A methionine on one of the target's helices marks this binding site, where it forms a nonpolar patch with nearby leucine and isoleucine side chains. Beyond it lies a stretch rich in charged residues. The target is an endodeoxyribonuclease from an unclassified Caudoviricetes virus, and the binder is a helical minibinder of 63 residues.

Target sequence: MRDVSLDIETLGTKPGSIILSIGAVAFDPEDYNPERLWSGAYYRNISVLSSIMRGMTMDEESVKWWVDPERDAARAAFDSDELSLPDALREFAGWFGAVPGGVRHIYAKPPSFDCVLIEGAFRRANVPVPWGFRQPRCVRTVLDWSGFDAKTVPFNGTKHHALDDAIHQATVVQMAKAAMR

Starting binder sequence: NELDEWIANFLDSLLGIKEPKYALGILEMAKILLRAAQKIPNVSPELKQKMKDKVDRFEKRIQ

Co-folded model of the target and the binder:
């Protein structure tokens, strides 16, 4: 398993926005196997106060989206243990660096959101980003090239849970790449 | 201090969301933030009390 699928949940959509959680899985984008879709998983809730204390921000529409009663199921994920922003980012970087054989690419939908925002959080926490600037890859680009209809992939777990979203995203990449062959 | 300003501004923005549909969720988030801030010695006693007063007022308004 050589690639990572990343998803984050946030209180805003611009650089500097508070990151609520990180979800990631290690996977092989070339080997769709419904019995073994991914090999390692990471999930962490991040303290909102820790992020505020580092100058991170929220927007009103994102907060309303999260506190909306329709999000009760997804919001339940935030009951699990949290870490401060720097501790969460060091933990995630350690997980990323421990992926066997090293990480080739990190996938997001799109990296101009997830990667840009989390890299901003790394900078504010004074924690080195564990990947190089050439490693991000865009799920939308894979879908465009493949013509694969992502709506055909059933979603398992809780939508808007960062880990469950990252797992689904990895599956979509695998199936899209298989369709290109 | 800069830290106190960031926390106060965030709380003010959060409590400024007035739509009744979101009020209970906003209160819950504000109480979590207040409890976390109470545990941190770097946050001034004045800010801790100001936060408590603002959250209490918001709670009374929505009850």
């Amino acid at each position: 398993m050589r690639d990572v699928s990343l998803d984050i949940e946030t209180l805003g959509t611009k650089p500097g926005s508070i990151i609520l959680s990180i979800g990631a899985v290690a996977f092989d984008p070339e080997d769709y196997n419904p019995e073994r879709l991914w090999s390692g998983a990471y999930y962490r809730n991040i303290s909102v106060l820790s992020s505020i204390m580092r100058g991170m921000t929220m927007d009103e529409e994102s907060v309303k989206w999260w506190v909306d009663p329709e999000r009760d199921a997804a919001r339940a994920a935030f009951d699990s243990d949290e870490l401060s922003l720097p501790d969460a980012l060091r933990e995630f970087a350690g997980w990323f660096g421990a992926v066997p054989g090293g990480v080739r690419h990190i996938y997001a939908k799109p990296p101009s959101f997830d990667c840009v925002l989390i890299e901003g959080a790394f900078r504010r926490a004074n924690v080195p980003v564990p990947w190089g600037f050439r490693q991000p890859r865009c799920v939308r680009t894979v879908l465009d090239w493949s013509g694969f209809d992502a709506k055909t992939v059933p979603f398992n777990g809780t939508k808007h849970h960062a880990l469950d979203d990252a797992i689904h995203q990895a599956t979509v990449v695998q199936m899209a790449k298989a369709a290109m062959r | 201090n800069e830290l106190d300003e960031w926390i106060a501004n965030f709380l003010d923005s959060l409590l400024g969301i007035k739509e009744p549909k979101y009020a209970l969720g906003i209160l819950e988030m504000a109480k979590i933030l207040l409890r976390a801030a109470q545990k941190i010695p770097n946050v001034s006693p004045e800010l801790k009390q100001k936060m408590k007063d603002k959250v209490d007022r918001f709670e009374k308004r929505i009850q």

All structures and binding outcomes here are computed predictions, not measurements. Each variant carries one or more swaps in the binder and is compared with the baseline, the best design up to that point.

## Ile26 to Met

The Ile26 to Met variant looks like a large step backward in predicted binding. In the baseline, Ile26 on the binder's second helix rests against target Val67. The variant cannot be placed reliably on the target, so its contacts are unknown. A long, flexible methionine may fit this spot less well than a compact, branched isoleucine. Ile26 stays.

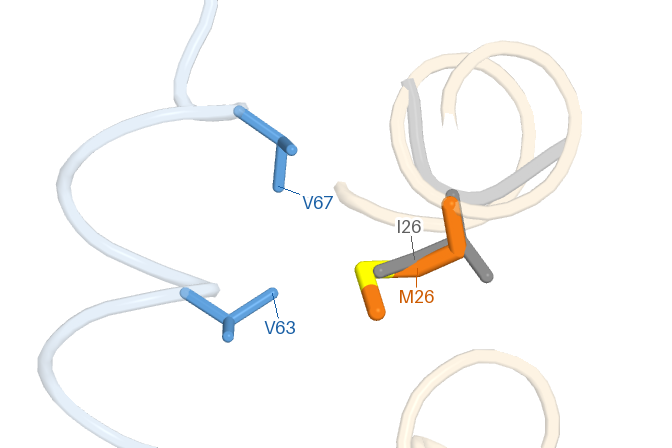
Ile26 to Met overlaid on the earlier pose, with the old side chain in gray, the new one in orange, and target Val63 and Val67 in blue. Dashes in these pictures mark polar contacts in a single prediction; the discussion ignores those that don't recur across predictions.

## Ile7 to Met and Gly25 to Asn

If Ile7 is swapped to Met and Gly25 to Asn, binding is predicted to be far poorer. Ile7, on the first helix, lies against target Leu49 and Ile52, while Gly25, on the second, only grazes target Val67. No dependable complex emerges for the variant. Either new side chain could crowd the interface, but their effects cannot be separated, and neither is kept.

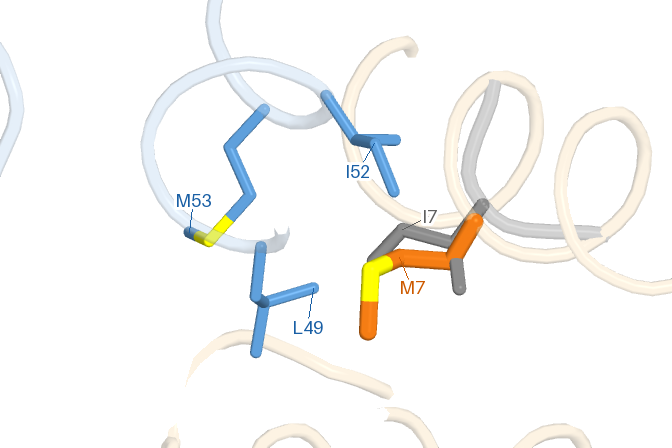
Ile7 to Met overlaid on the earlier pose, with target Leu49, Ile52 and Met53.

## Lys21 to Arg and Ile40 to Asn

Relative to the baseline, Lys21 to Arg with Ile40 to Asn is predicted to strongly favor complex formation. Lys21, on the second helix, forms a salt bridge with target Asp68 and leans on Pro69. Arginine keeps both and also pairs with target Glu70, plausibly because its broad guanidinium group can span neighboring carboxylates.

In a binder loop, Asn40 meets target Leu49 and Met53 as isoleucine did, while binder Ile7 loses contact with target Ile52. The added salt bridge is an appealing explanation, but neither swap is tested alone. Both enter the baseline.

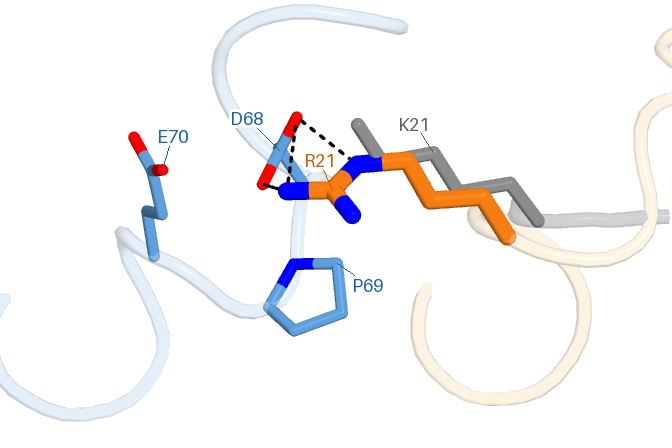
Lys21 to Arg, with target Asp68, Pro69 and Glu70.

## Trp6 to Phe

Predicted binding strength for the Trp6 to Phe variant seems level with the baseline. Trp6, on the first helix, covers target Ile52, Met53, Arg54 and Gly55. Phenylalanine gives up only Arg54, and binder Ile7 regains target Ile52. A smaller aromatic ring appears sufficient for this surface but offers no clear advantage, so Trp6 stays.

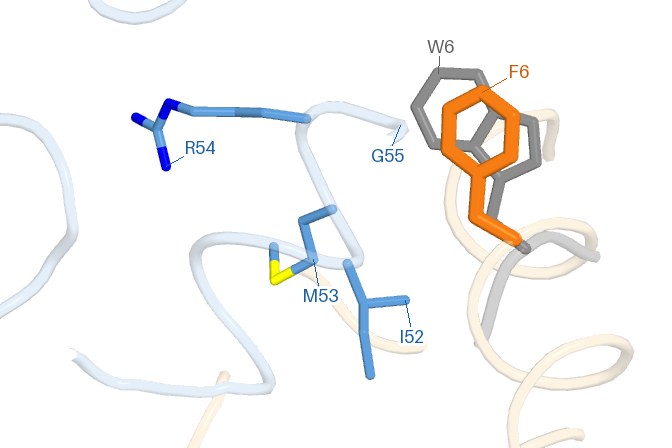
Trp6 to Phe, with target Ile52, Met53, Arg54 and Gly55.

## Ile7 to Val

With Ile7 to Val in place, modelled binding is about the same as for the baseline. Ile7 now touches target Leu49 and Met53, whereas the shorter valine reaches only Leu49. The extra reach of isoleucine therefore seems to contribute little. The swap is not carried forward.

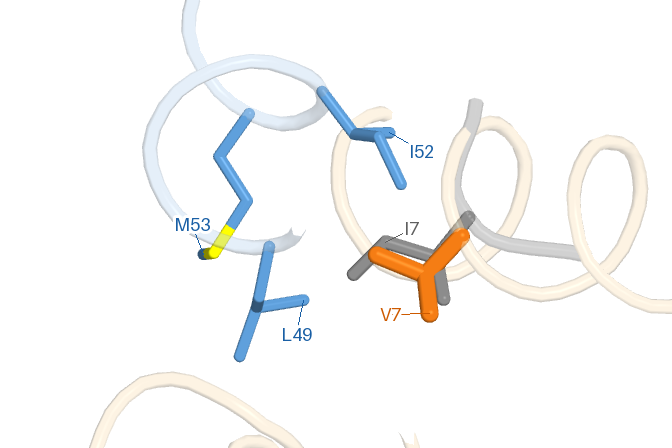
Ile7 to Val, with target Leu49, Ile52 and Met53.

## Glu28 to Asp and Met29 to Tyr

The variant combining Glu28 to Asp and Met29 to Tyr looks like a major setback in the prediction. On the second helix, Glu28 forms a salt bridge with target Arg75 while lying near the like-charged Asp79, and Met29 brushes target Leu11 and Val67. The variant has no trustworthy placement. Aspartate may be too short to hold the salt bridge, or tyrosine too bulky for the space, and the pair does not show which. Both are dropped.

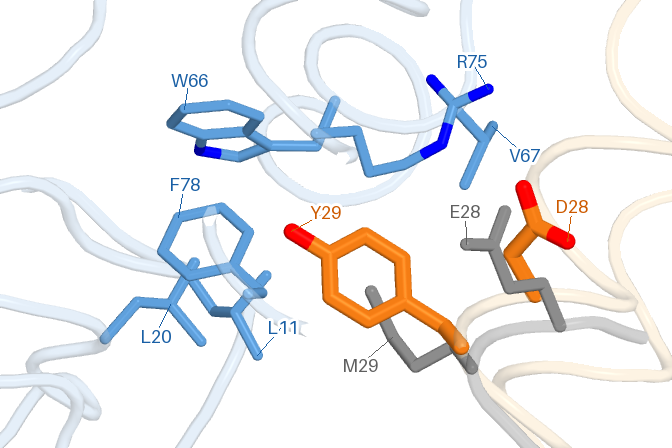
Met29 to Tyr and Glu28 to Asp, with target Leu11, Leu20, Trp66, Val67, Arg75 and Phe78.

## Ile17 to Thr and Gly25 to Leu

If Ile17 is swapped to Thr and Gly25 to Leu, binding is expected to be much poorer. In the baseline, loop residue Ile17 sits against target Glu60, Val63 and Lys64, and Gly25 is just within reach of target Val67 and Arg75. The variant docks differently, with Thr17 on target Leu49 and Leu25 on target Ile52.

Both variants that enlarge Gly25 fare badly, which suggests little room there. Each also carries another swap, however, and here the loss of nonpolar surface at position 17 could matter as much. Neither swap is kept.

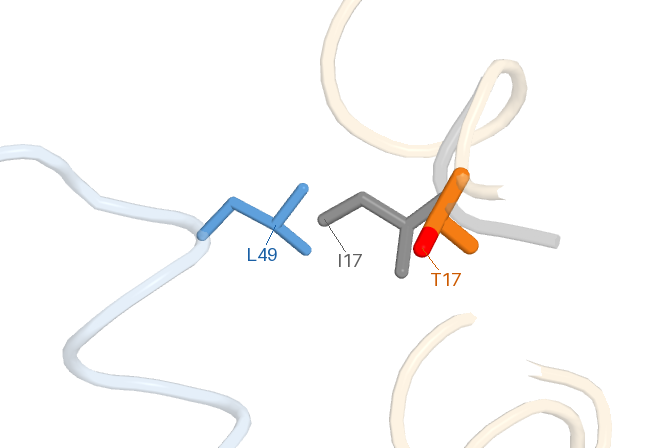
Ile17 to Thr near target Leu49, with the old binder overlaid on the new pose.

## Phe10 to Tyr

Relative to the baseline, Phe10 to Tyr is predicted to strongly disfavor complex formation. Phe10 projects from the first helix into a nonpolar pocket of target Ile18, Val48, Ile52 and Met58. Tyrosine keeps all but Val48. Elsewhere, binder Ile7 loses target Met53 and binder Leu33 loses target Ile52, although binder Met29 settles on target Val67 and binder Glu19 moves away from the like charge of target Glu60.

Tyrosine adds only a hydroxyl, so the likely cost is fitting that polar group into a snug, oily pocket. Phe10 stays.

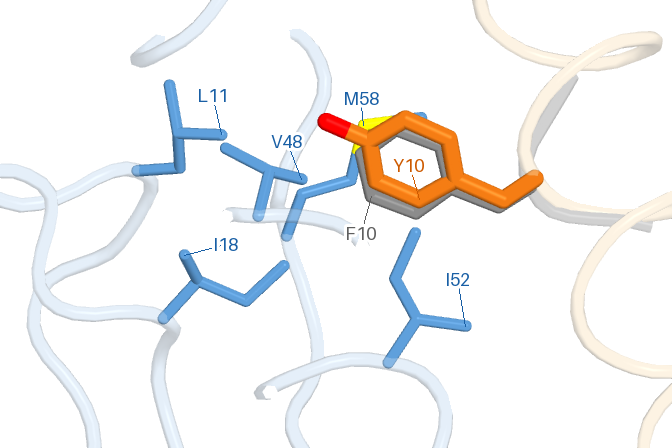
Phe10 to Tyr, with target Leu11, Ile18, Val48, Ile52 and Met58.

## Leu3 to Lys

Computed binding strength for the Leu3 to Lys variant is higher than for the baseline. Leu3, early in the first helix, rests on target Met53, and lysine does the same, presumably through the hydrocarbon part of its side chain. Binder Ile7 picks up target Ile52, and binder Val43 picks up target Met53. Lysine forms no salt bridge with the target, so its own contacts do not explain the gain. Lys3 joins the baseline.

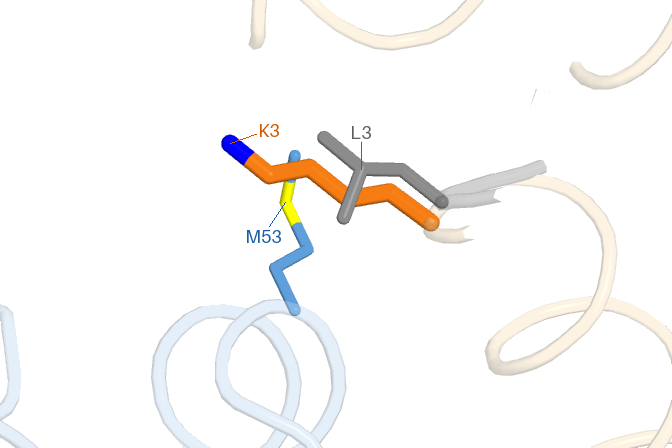
Leu3 to Lys, with target Met53.

## Ala37 to Gly

With Ala37 to Gly in place, predicted binding is far weaker than for the baseline. Ala37, on the second helix, makes only glancing contact with target Leu49, and the variant yields no reliable complex. So slight a contact hardly accounts for the loss. Glycine favors helices much less than alanine does and may unsettle the binder's own fold. Ala37 is retained.

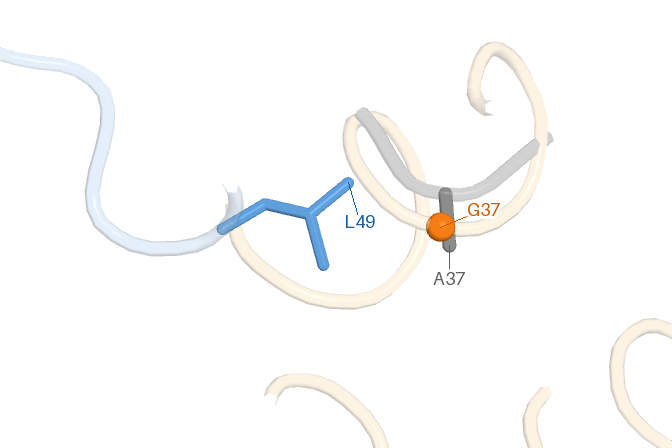
Ala37 to Gly overlaid on the earlier pose, with target Leu49.

## Ile7 to Glu

The Ile7 to Glu variant looks like a large step backward in modelled binding. Ile7 at this stage spans target Leu49, Ile52 and Met53, and glutamate misses Ile52. Binder Trp6 also loses target Arg54, and binder Val43 loses target Met53. The probable difficulty is a carboxylate held against a nonpolar patch, partly stripped of water and without a countercharge. The baseline is unchanged.

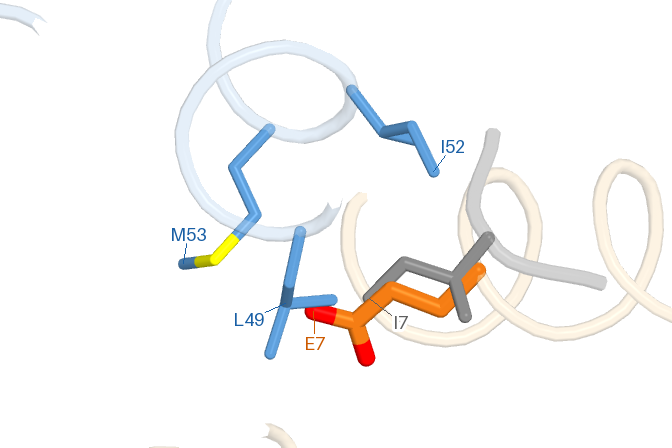
Ile7 to Glu, with target Leu49, Ile52 and Met53.

## Phe10 to Arg

If Phe10 is swapped to Arg, binding is predicted to be far poorer. Phenylalanine nests among target Ile18, Val48, Ile52 and Met58, whereas the arginine variant finds no convincing position on the target. Together with the tyrosine result, this suggests that the pocket tolerates polar groups poorly, whether neutral or charged, though added length may also count. Phe10 remains.

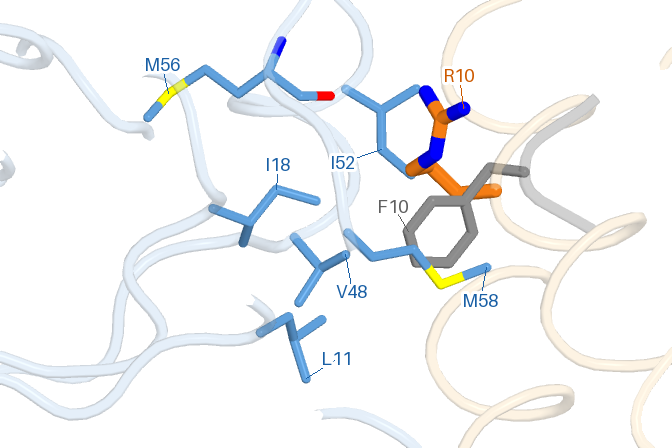
Phe10 to Arg overlaid on the earlier pose, with target Leu11, Ile18, Val48, Ile52, Met56 and Met58.

## Tyr22 to Asp

Relative to the baseline, Tyr22 to Asp seems to sharply disfavor the computed complex. Tyr22, on the second helix, lies across target Lys64, Val67 and Asp68. The variant adopts another pose, in which Asp22 has no consistent contact with the target. The swap removes a broad aromatic surface and would put a negative charge near target Asp68, and either could displace the binder. Tyr22 stays.

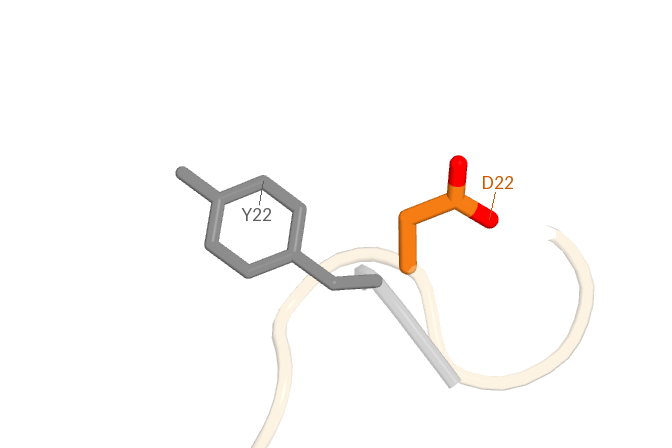
Tyr22 to Asp, with the old binder overlaid on the new pose and no target residue near enough to draw.

## Ile7 to Thr

Predicted binding strength for the Ile7 to Thr variant is comparable to the baseline. Of target Leu49, Ile52 and Met53, threonine keeps only Leu49, and binder Val43 loses target Met53. The glutamate variant also loses the Ile52 contact and the Val43 contact, so its poor result more likely reflects charge or shape than those losses. Position 7 appears to accept small, uncharged, branched side chains. Ile7 is kept.

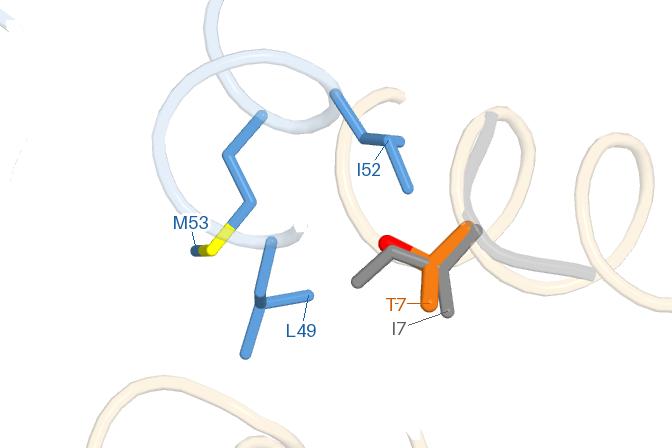
Ile7 to Thr, with target Leu49, Ile52 and Met53.

## Ile32 to Lys

With Ile32 to Lys in place, modelled binding is stronger than for the baseline. Ile32, on the second helix, presses a nonpolar side chain against target Asp79. Lysine instead donates a hydrogen bond to the backbone of target Phe78 and forms a salt bridge with target Glu82. A long, positively charged side chain seems better matched to this acidic stretch, and Lys32 is adopted.

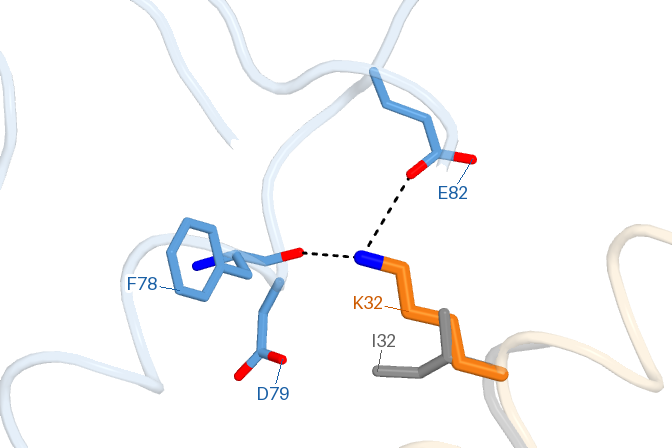
Ile32 to Lys, with target Phe78, Asp79 and Glu82.

## The resulting design and the target's preferences

The best design carries Leu3 to Lys, Lys21 to Arg, Ile32 to Lys and Ile40 to Asn. It is predicted to bind far better than the starting binder, and its interface is modelled with confidence.

Final binder sequence: NEKDEWIANFLDSLLGIKEPRYALGILEMAKKLLRAAQKNPNVSPELKQKMKDKVDRFEKRIQ

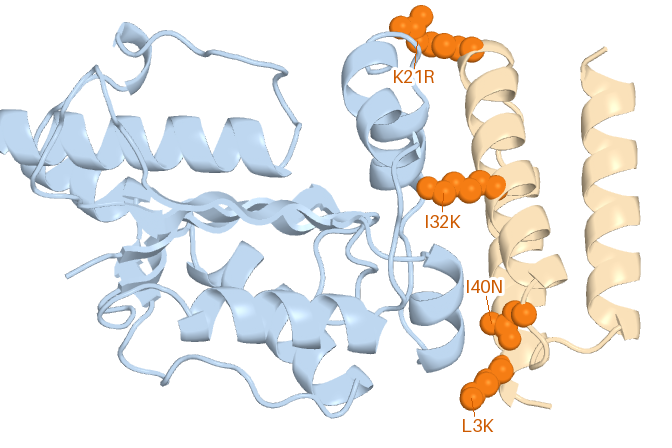
The whole final complex, with the target in pale blue, the binder in pale orange, and side chains that differ from the start as orange spheres.

The predictions favor a nonpolar core flanked by complementary charges. Binder Phe10 fills the pocket of target Ile18, Val48, Ile52 and Met58. The patch around target Leu49 and Met53 is more permissive, accepting Trp or Phe at binder position 6 and Ile, Val or Thr at position 7, with Lys preferred over Leu at position 3. Around target Val67, the predictions favor the binder's aromatic Tyr22 and branched Ile26. Acidic target residues appear best met by long, basic side chains: Lys32 for Glu82, and Arg21 for Asp68 and Glu70, although Arg21 is introduced only together with Asn40.

The predictions argue against polar groups at binder position 10, acids at 7 or 22, methionine at 26 and glycine at 37. They also support leaving Ile17, Gly25, Glu28 and Met29 in place, with less certainty because those positions are changed only in paired swaps.